# Minibinder designs against toluene monooxygenase

The target was toluene monooxygenase from Pseudonocardiaceae, possibly a single domain of it.

Target sequence: MTDVTHEPQLVPLNGIFADDYSQLLIPVMSDDTLAVVAEKIAHHSEGKRVRKRDKAKVVYHEGRKVPMHLTVAEAGIGPLDHVRVDYED

Starting binder: SLRALRIIRRLRRKLKKKDLNPSEDLRIAKKKLKKMGYLMKAFARKRGDLYHVTLSIFDPKTGKLYLINEILDKFDPDEDEDDEDEDDEDEQ

Folding the sequences together gives this model.
Amino acid sequence: MTDVTHEPQLVPLNGIFADDYSQLLIPVMSDDTLAVVAEKIAHHSEGKRVRKRDKAKVVYHEGRKVPMHLTVAEAGIGPLDHVRVDYED
Amino acid sequence: SLRALRIIRRLRRKLKKKDLNPSEDLRIAKKKLKKMGYLMKAFARKRGDLYHVTLSIFDPKTGKLYLINEILDKFDPDEDEDDEDEDDEDEQ
């Protein structure tokens, strides 16, 4: 059971997208879904350094795939945490 | 806060001068910043013979973010486990 506040909070994440070599510090909100987080992280390099692909994105946190419908808070993702975004295979 | 900013500026200066002891300076700064309500994490990625080091610092009260990026030829806070080191009896 997730103890989620009703007030969205700023949760900056250290994110990396696919083959990109650049790690980004991306502000997200505690009530963003991981689907939204994935797009926020991909936005900076998709179609530029990283070739855009017609596939859904997935998020890894602490080495495990996170259900994309969860919010940042529900997934237990905290400020400055590292997340990896990739296309699904 | 001015005190937190001084810590951040000192970290930036030490990284730029390649005068940082990662296992001690980052630990101490992280503890001091935490007492002021700031969060800090350090990441290093080796690319070739160089380390791309990122220090990210966040103040939840104001939402301010601070980012320090440096490229160093030596940076290895987690590298010394080849010898069973002498341990950190101080629980650092």
């Amino acid at each position: 059971m997730t103890d989620v506040t009703h007030e969205p909070q700023l949760v900056p994440l250290n994110g990396i997208f696919a083959d990109d070599y650049s790690q980004l510090l991306i502000p997200v909100m505690s009530d963003d879904t991981l689907a939204v987080v994935a797009e926020k992280i991909a936005h900076h390099s998709e179609g530029k350094r990283v070739r855009k692909r017609d596939k859904a994105k997935v998020v890894y946190h602490e080495g495990r795939k996170v259900p994309m419908h969860l919010t940042v808070a529900e997934a237990g993702i905290g400020p400055l945490d590292h997340v990896r975004v990739d296309y699904e295979d | 806060s001015l005190r937190a900013l001084r810590i951040i500026r000192r970290l930036r200066r030490k990284l730029k001068k390649k005068d940082l002891n990662p296992s001690e300076d980052l630990r101490i700064a992280k503890k001091k910043l935490k007492k002021m309500g700031y969060l800090m994490k350090a990441f290093a990625r080796k690319r070739g013979d160089l380390y791309h080091v990122t220090l990210s610092i966040f103040d939840p009260k104001t939402g301010k973010l601070y980012l320090i990026n440096e490229i160093l030829d030596k940076f290895d806070p987690d590298e010394d486990e080849d010898d069973e080191d002498e341990d950190d009896e101080d629980e650092q």

All structures and binding outcomes here are computed predictions, with no experimental measurements behind them.

## Phe43Val

Phe43Val was predicted to impair binding severely. On the binder's first strand, Phe43 had rested against the target's Asn14, Gln23 and His82, and with valine no reliable complex emerged. A short, branched side chain probably could neither span these polar residues nor hydrogen-bond to them. The starting design remained the current lead.

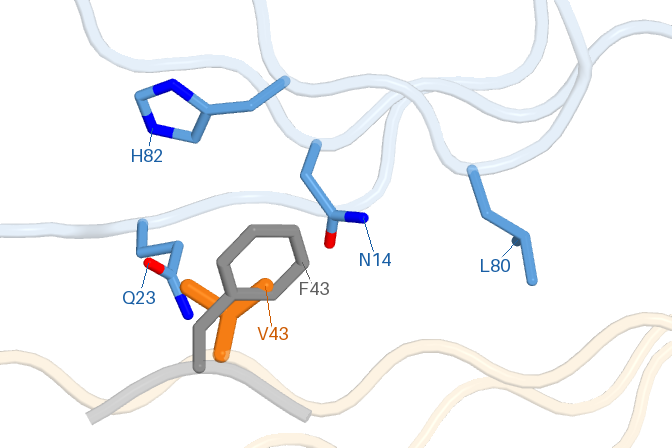
Phe43Val, with the old side chain in gray, the new one in orange, and the target's Asn14, Gln23, Leu80 and His82 in blue. Here and below, any dashes link polar atoms that lie close in one sampled model; the discussion ignores those that don't recur across predictions.

## Arg45Val, Arg47Met and Gly63Tyr

According to the structural model, Arg45Val, Arg47Met and Gly63Tyr sharply decreased binding. Both first-strand arginines had hydrogen-bonded to the backbone of the target's Tyr21, which their nonpolar replacements could not do. Tyrosine also added bulk near the target's Leu10. The candidate could not be placed with confidence and was dropped, with no one change isolated as the cause.

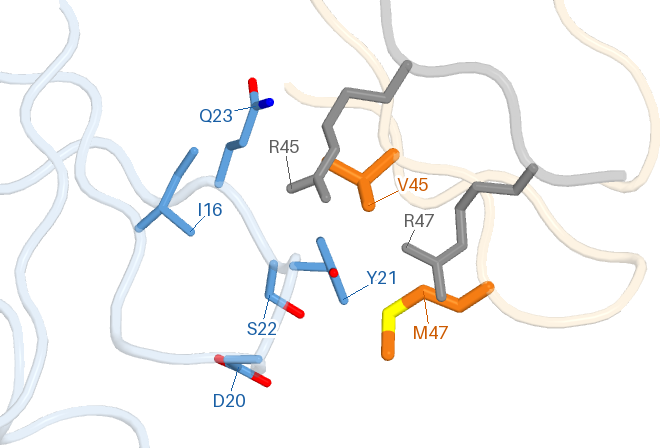
Arg45Val and Arg47Met beside the target's Asp20, Tyr21 and Ser22.

## Phe43Tyr, Arg47Lys and Ser56Gly

Predicted binding after Phe43Tyr, Arg47Lys and Ser56Gly was greatly reduced. Ser56, on the binder's second strand, had hydrogen-bonded to the target's Asn14 and touched its Leu25. Glycine removed that side chain, while the other changes altered residues facing the target's His82 and Tyr21. Any of them could explain the lack of a dependable pose, and none was kept.

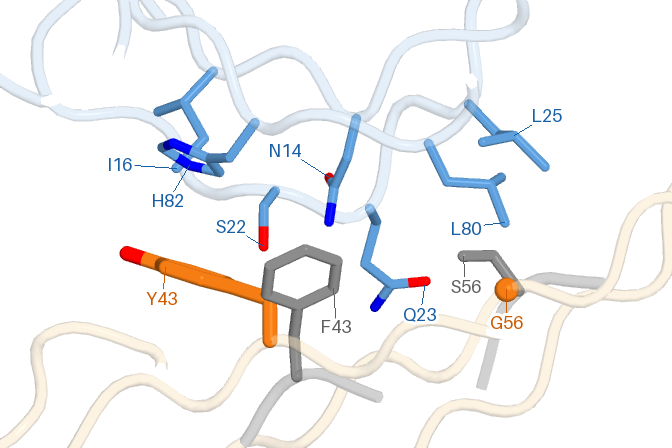
Phe43Tyr and Ser56Gly with the target's Asn14, Gln23, Leu25 and His82.

## Phe43Asn, Ile57Ala and Leu65Met

Phe43Asn, Ile57Ala and Leu65Met probably left the binder holding the target about as tightly, going by the prediction. Asn43 traded the ring's broad contact for a hydrogen bond and packing with the target's His82. On the third strand, Met65 kept leucine's contacts with the target's Pro12 and Leu25 and also reached Pro27. Position 57 stayed peripheral, and the binder's Asn69 bonded to the target's Gln23 backbone. Gains and losses may have cancelled, and the current lead stood.

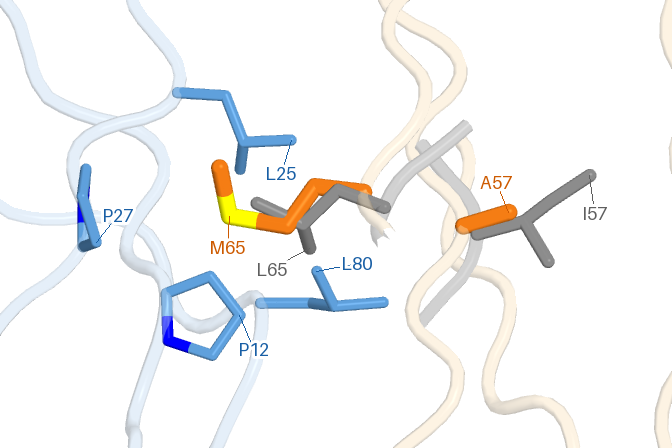
Leu65Met and Ile57Ala with the target's Pro12, Leu25, Pro27 and Leu80.

## Met40Ala, Phe43Asn and Leu65Met

Met40Ala, Phe43Asn and Leu65Met made predicted binding stronger. Met65 again extended to the target's Pro27, while Asn43 now hydrogen-bonded to the target's Gln23. The binder's Lys41 lost its salt bridge to the target's Asp81 but settled against His82.

This candidate differed from the previous one only in having alanine at position 40 instead of 57. Since position 40 only grazed the target's Leu80, direct contact did not explain the gap. All three changes went into the current lead.

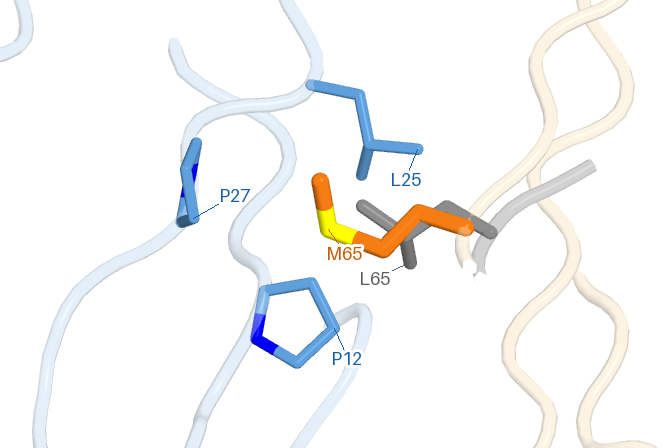
Leu65Met with the target's Pro12, Leu25 and Pro27.

## Asn69Gln

Asn69Gln seemed to leave predicted affinity intact. The third-strand asparagine had hardly met the target's Gln23, whereas the longer glutamine hydrogen-bonded to its backbone. Such a bond may do little more than replace one to water. The current lead kept Asn69.

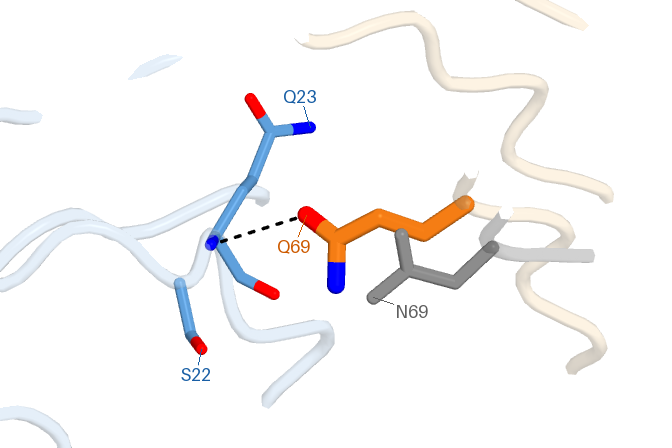
Asn69Gln beside the target's Ser22 and Gln23.

## Leu67Lys

Leu67Lys was expected to impair binding. Like the third-strand leucine, lysine lay against the target's Leu25, and it added a hydrogen bond to the target's Gln23 backbone. In this setting the bond may not have repaid the cost of confining a flexible, charged side chain. The change was set aside.

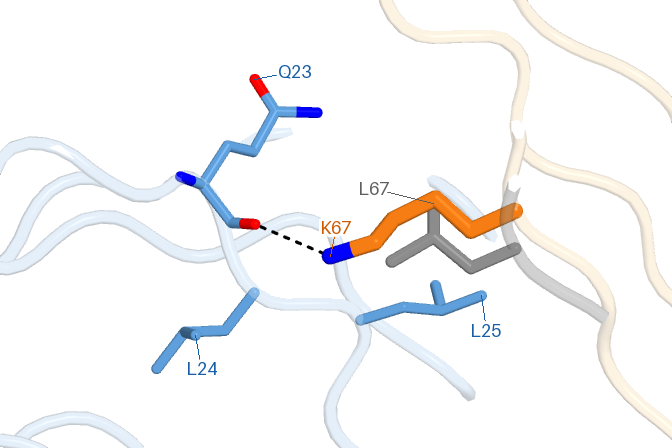
Leu67Lys with the target's Gln23, Leu24 and Leu25.

## Arg47Asn, Ile57Ser and Asn69Ile

In the structural model, Arg47Asn, Ile57Ser and Asn69Ile decreased binding greatly. Asn47 still leaned on the target's Tyr21, and positions 57 and 69 remained marginal, so the contacts offered little explanation. Losing a positive charge near the target's Asp19 and Asp20 may have contributed. The candidate was dropped.

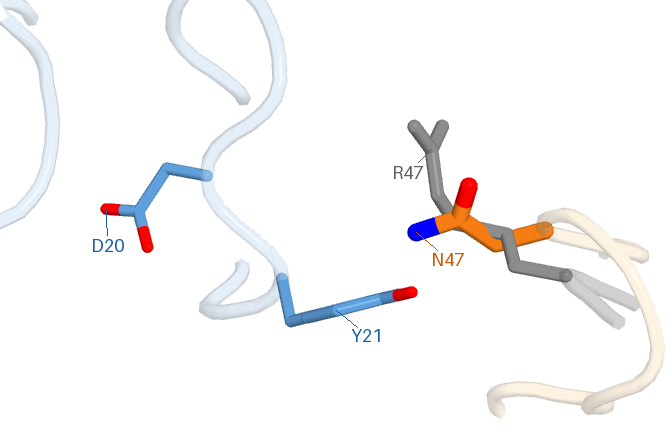
Arg47Asn near the target's Asp20 and Tyr21, with the old binder laid onto the new pose.

## Phe58Ser

Computed binding after Phe58Ser was far weaker. The second-strand phenylalanine had covered a nonpolar patch formed by the target's Leu10, Pro12, Pro79 and Leu80. Small, polar serine presumably left that patch uncovered, and no trustworthy complex was found. Phe58 stayed.

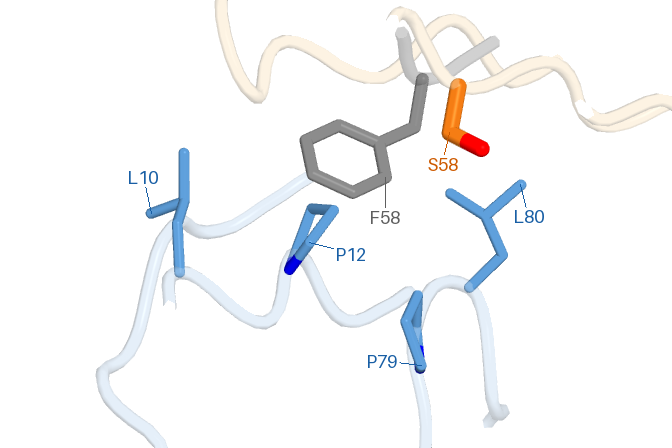
Phe58Ser with the target's Leu10, Pro12, Pro79 and Leu80, the variant laid onto the earlier design's pose.

## His52Val, Ile57Ala and Asn69Gln

His52Val, Ile57Ala and Asn69Gln were predicted to leave the binder holding the target more tightly. Gln69 nestled against the target's Ser22 and Gln23 and bonded to the Gln23 backbone, while second-strand positions 52 and 57 still only skimmed the surface. Elsewhere, the binder's Lys41 gave up the target's His82 and regained its salt bridge to Asp81. The binder's Asn43 bonded to that histidine, and its Arg47 to the target's Asp19 backbone.

Asn69Gln alone had been neutral, so the gain may have come from a resettling of the wider interface. All three changes joined the current lead.

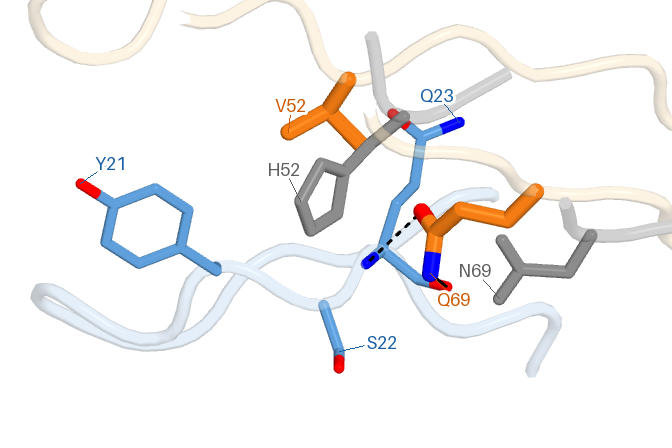
Asn69Gln and His52Val with the target's Tyr21, Ser22 and Gln23.

## Leu39Asn, Arg47Lys and Phe58Leu

Leu39Asn, Arg47Lys and Phe58Leu made modelled binding much weaker, leaving no credible pose. The binder's Leu39 had packed against the target's Pro79, and Phe58 against the neighboring nonpolar patch. Arg47 had bonded to the backbone of the target's Asp19 and Asp20, a spread that lysine's single amino group might struggle to match. The effects could not be separated, and the current lead stood.

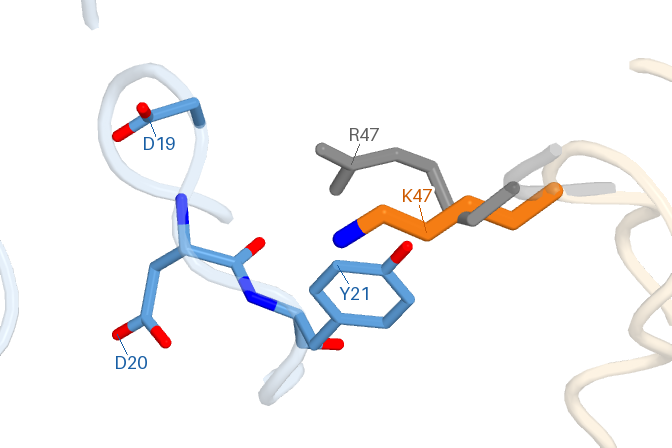
Arg47Lys with the target's Asp19, Asp20 and Tyr21, the variant laid onto the earlier design's pose.

## Asn43Ile, Met65Ala and Gln69Asn

Asn43Ile, Met65Ala and Gln69Asn seemed to diminish predicted affinity severely. Isoleucine could not make Asn43's hydrogen bonds to the target's Gln23 and His82. Alanine was probably too short to cover the target's Pro12, Leu25 and Pro27, and position 69 lost reach as well. The binding geometry became uncertain, and none of the changes was kept.

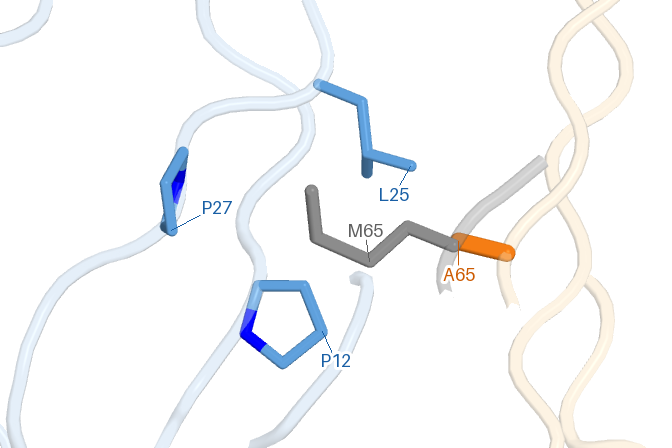
Met65Ala with the target's Pro12, Leu25 and Pro27.

## Thr54Ser, Phe58Tyr and Gln69His

Thr54Ser, Phe58Tyr and Gln69His were expected to impair binding badly. Tyr58 kept the ring's contacts, Ser54 hydrogen-bonded to the target's Gln23 where threonine had packed, and His69 added a bond to the target's Tyr21 backbone. However, the binder's Asn43 and Arg47 lost their bonds to the target's Gln23 and Asp20, respectively. Those losses, or a hydroxyl in the nonpolar patch, may have outweighed the additions. The candidate was dropped.

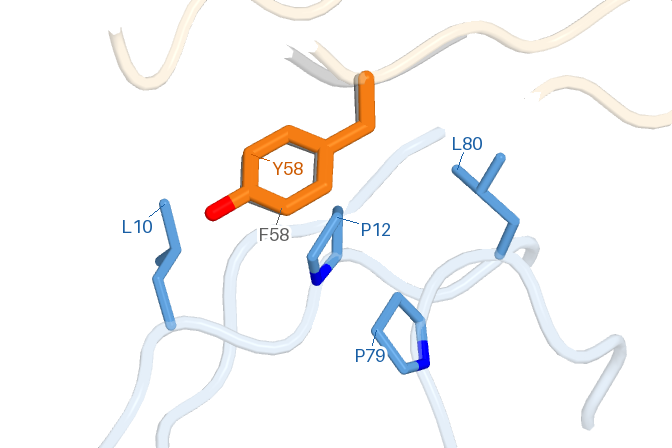
Phe58Tyr with the target's Leu10, Pro12, Pro79 and Leu80.

## Ala40Gly

According to the model, Ala40Gly decreased binding. Both residues only brushed the target's Leu80, and the binder's Lys41 even gained contact with the target's His82. The likelier cause lay within the binder, since glycine supports a strand less well than alanine or methionine. Ala40 was retained.

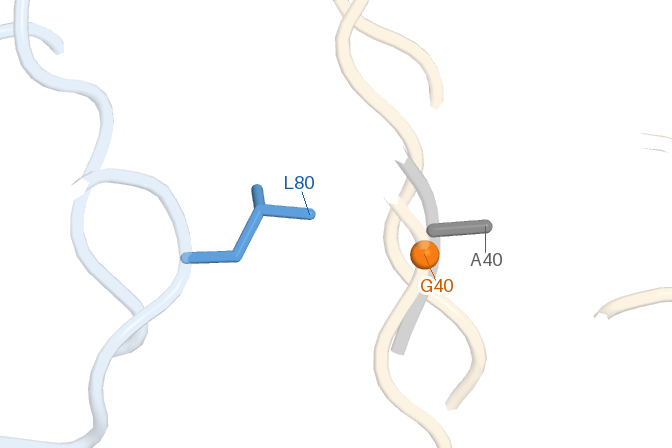
Ala40Gly beside the target's Leu80.

## Met65Asp

Predicted binding after Met65Asp was drastically reduced, with no convincing complex. Methionine, like leucine before it, had offered a greasy surface to the target's Pro12 and Leu25. Aspartate probably put a charge where it could neither stay hydrated nor find a partner. Met65 stayed.

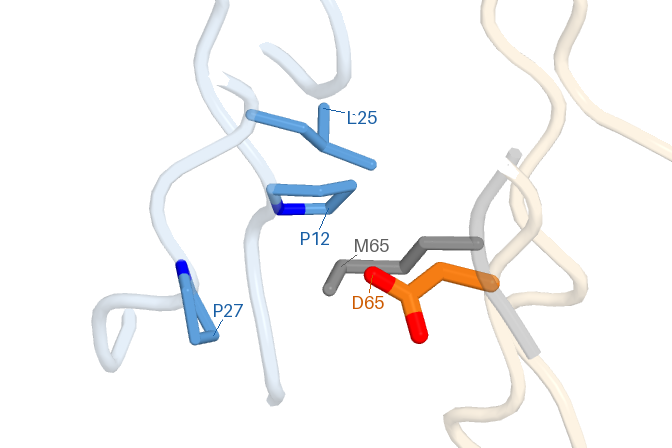
Met65Asp with the target's Pro12, Leu25 and Pro27.

## Phe58Leu

Phe58Leu probably left the binder holding the target far less tightly, as modelled. Leucine kept contact with the target's Leu80 but lost Leu10 and Pro12. The binder's Ser56 and Met65 also came away from the target's Leu25, and its Asn43 lost the bond to the target's His82. Despite new contacts from the binder's Arg47 and Thr54, a smaller hydrophobic residue apparently could not replace the broad ring. Phe58 was kept.

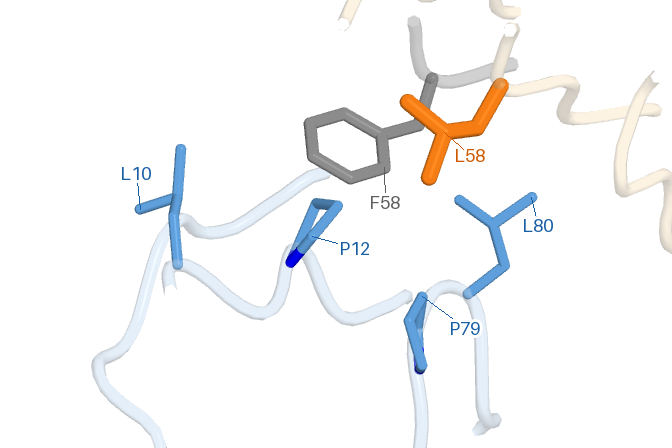
Phe58Leu with the target's Leu10, Pro12, Pro79 and Leu80.

## Arg47Leu, Phe58Met and Tyr66Asn

Arg47Leu, Phe58Met and Tyr66Asn made computed binding much weaker. Met58 reached only the target's Leu80, echoing leucine at that position. Leu47 touched the target's Asp19 and Tyr21 but made no backbone bonds, and Asn66 lost tyrosine's faint contact with the target's Leu25. The binder's Asn43 also lost its hydrogen bonds. Several losses probably added up, and the current lead stood.

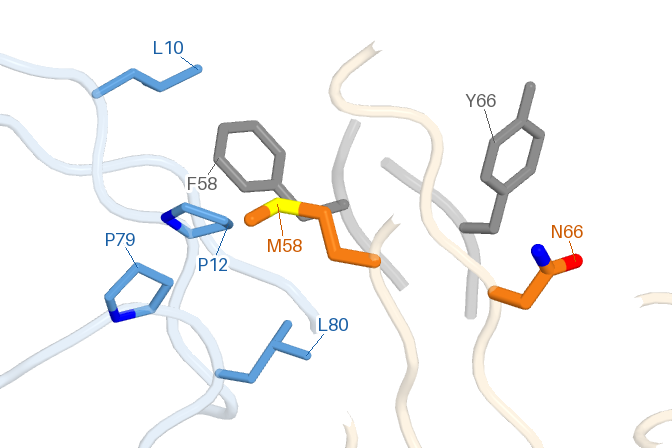
Phe58Met and Tyr66Asn with the target's Leu10, Pro12, Pro79 and Leu80.

## Leu67Lys with Val52, Ala57 and Gln69 in place

Leu67Lys seemed to enhance predicted affinity this time. As before, lysine kept contact with the target's Leu25 and bonded to its Gln23 backbone, but now the binder's Gln69 also gained a hydrogen bond to the target's Ser22. Lys67 may have helped orient the glutamine, which the earlier candidate lacked, although positions 52 and 57 differed too. The change joined the current lead.

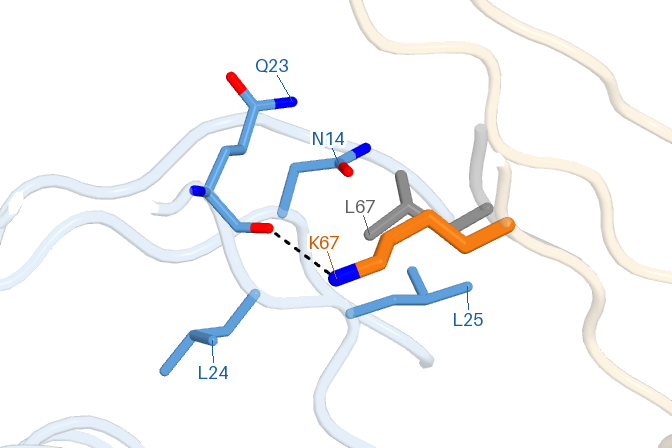
Leu67Lys with the target's Asn14, Gln23, Leu24 and Leu25.

## Arg47Glu, Ala57Ser and Gln92Ile

Arg47Glu, Ala57Ser and Gln92Ile were predicted to impair binding heavily. Glu47 still touched the target's Tyr21, as the binder's Leu50 now did, but lost the backbone bonds to the target's Asp19 and Asp20. It also brought a negative charge toward those acidic residues. Position 57 remained marginal and position 92, at the binder's tail, made no lasting contact, so Arg47Glu was the likeliest cause, though it was not tested alone. The candidate was dropped.

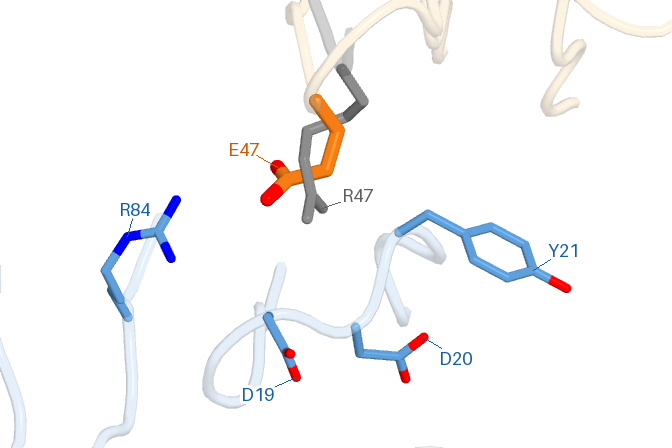
Arg47Glu with the target's Asp19, Asp20, Tyr21 and Arg84.

## The resulting design

The best design carried Met40Ala, Phe43Asn, His52Val, Ile57Ala, Leu65Met, Leu67Lys and Asn69Gln. It was predicted to bind far better than the starting binder, with a confidently modelled interface.

Final binder: SLRALRIIRRLRRKLKKKDLNPSEDLRIAKKKLKKMGYLAKANARKRGDLYVVTLSAFDPKTGKMYKIQEILDKFDPDEDEDDEDEDDEDEQ

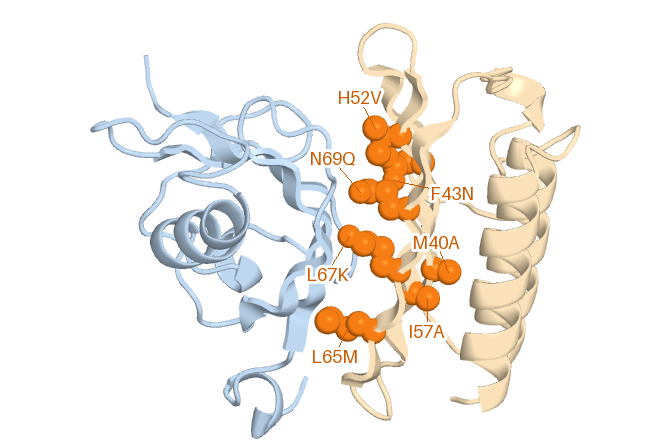
The final complex, with the target in pale blue, the binder in pale orange, and side chains that differ from the start as orange spheres.

## What the predictions favored

On the nonpolar side, the predictions favored phenylalanine at binder position 58, covering the target's Leu10, Pro12, Pro79 and Leu80. They also favored a long hydrophobic residue such as Met65 across the target's Pro12, Leu25 and Pro27. The binder's Leu39 and Lys41 bordered this area, meeting the target's Pro79 and Asp81, respectively.

On the polar side, the preferred side chains could donate hydrogen bonds. The binder's Arg45 and Arg47 held the backbone of the target's loop from Asp19 to Tyr21, and every candidate replacing Arg47 fared far worse, though always alongside other changes. The binder's Asn43, Lys67 and Gln69 gathered around the target's Gln23, while its Ser56 bonded to the target's Asn14. Lys67 helped only once Val52, Ala57 and Gln69 were present.

The predictions argued against smaller residues at binder position 58, aspartate at 65, valine at 43, glycine at 40 and, less directly, an acidic residue at 47. An extra hydrogen bond was not enough by itself, and the favored designs added polar contacts while keeping the nonpolar patch covered.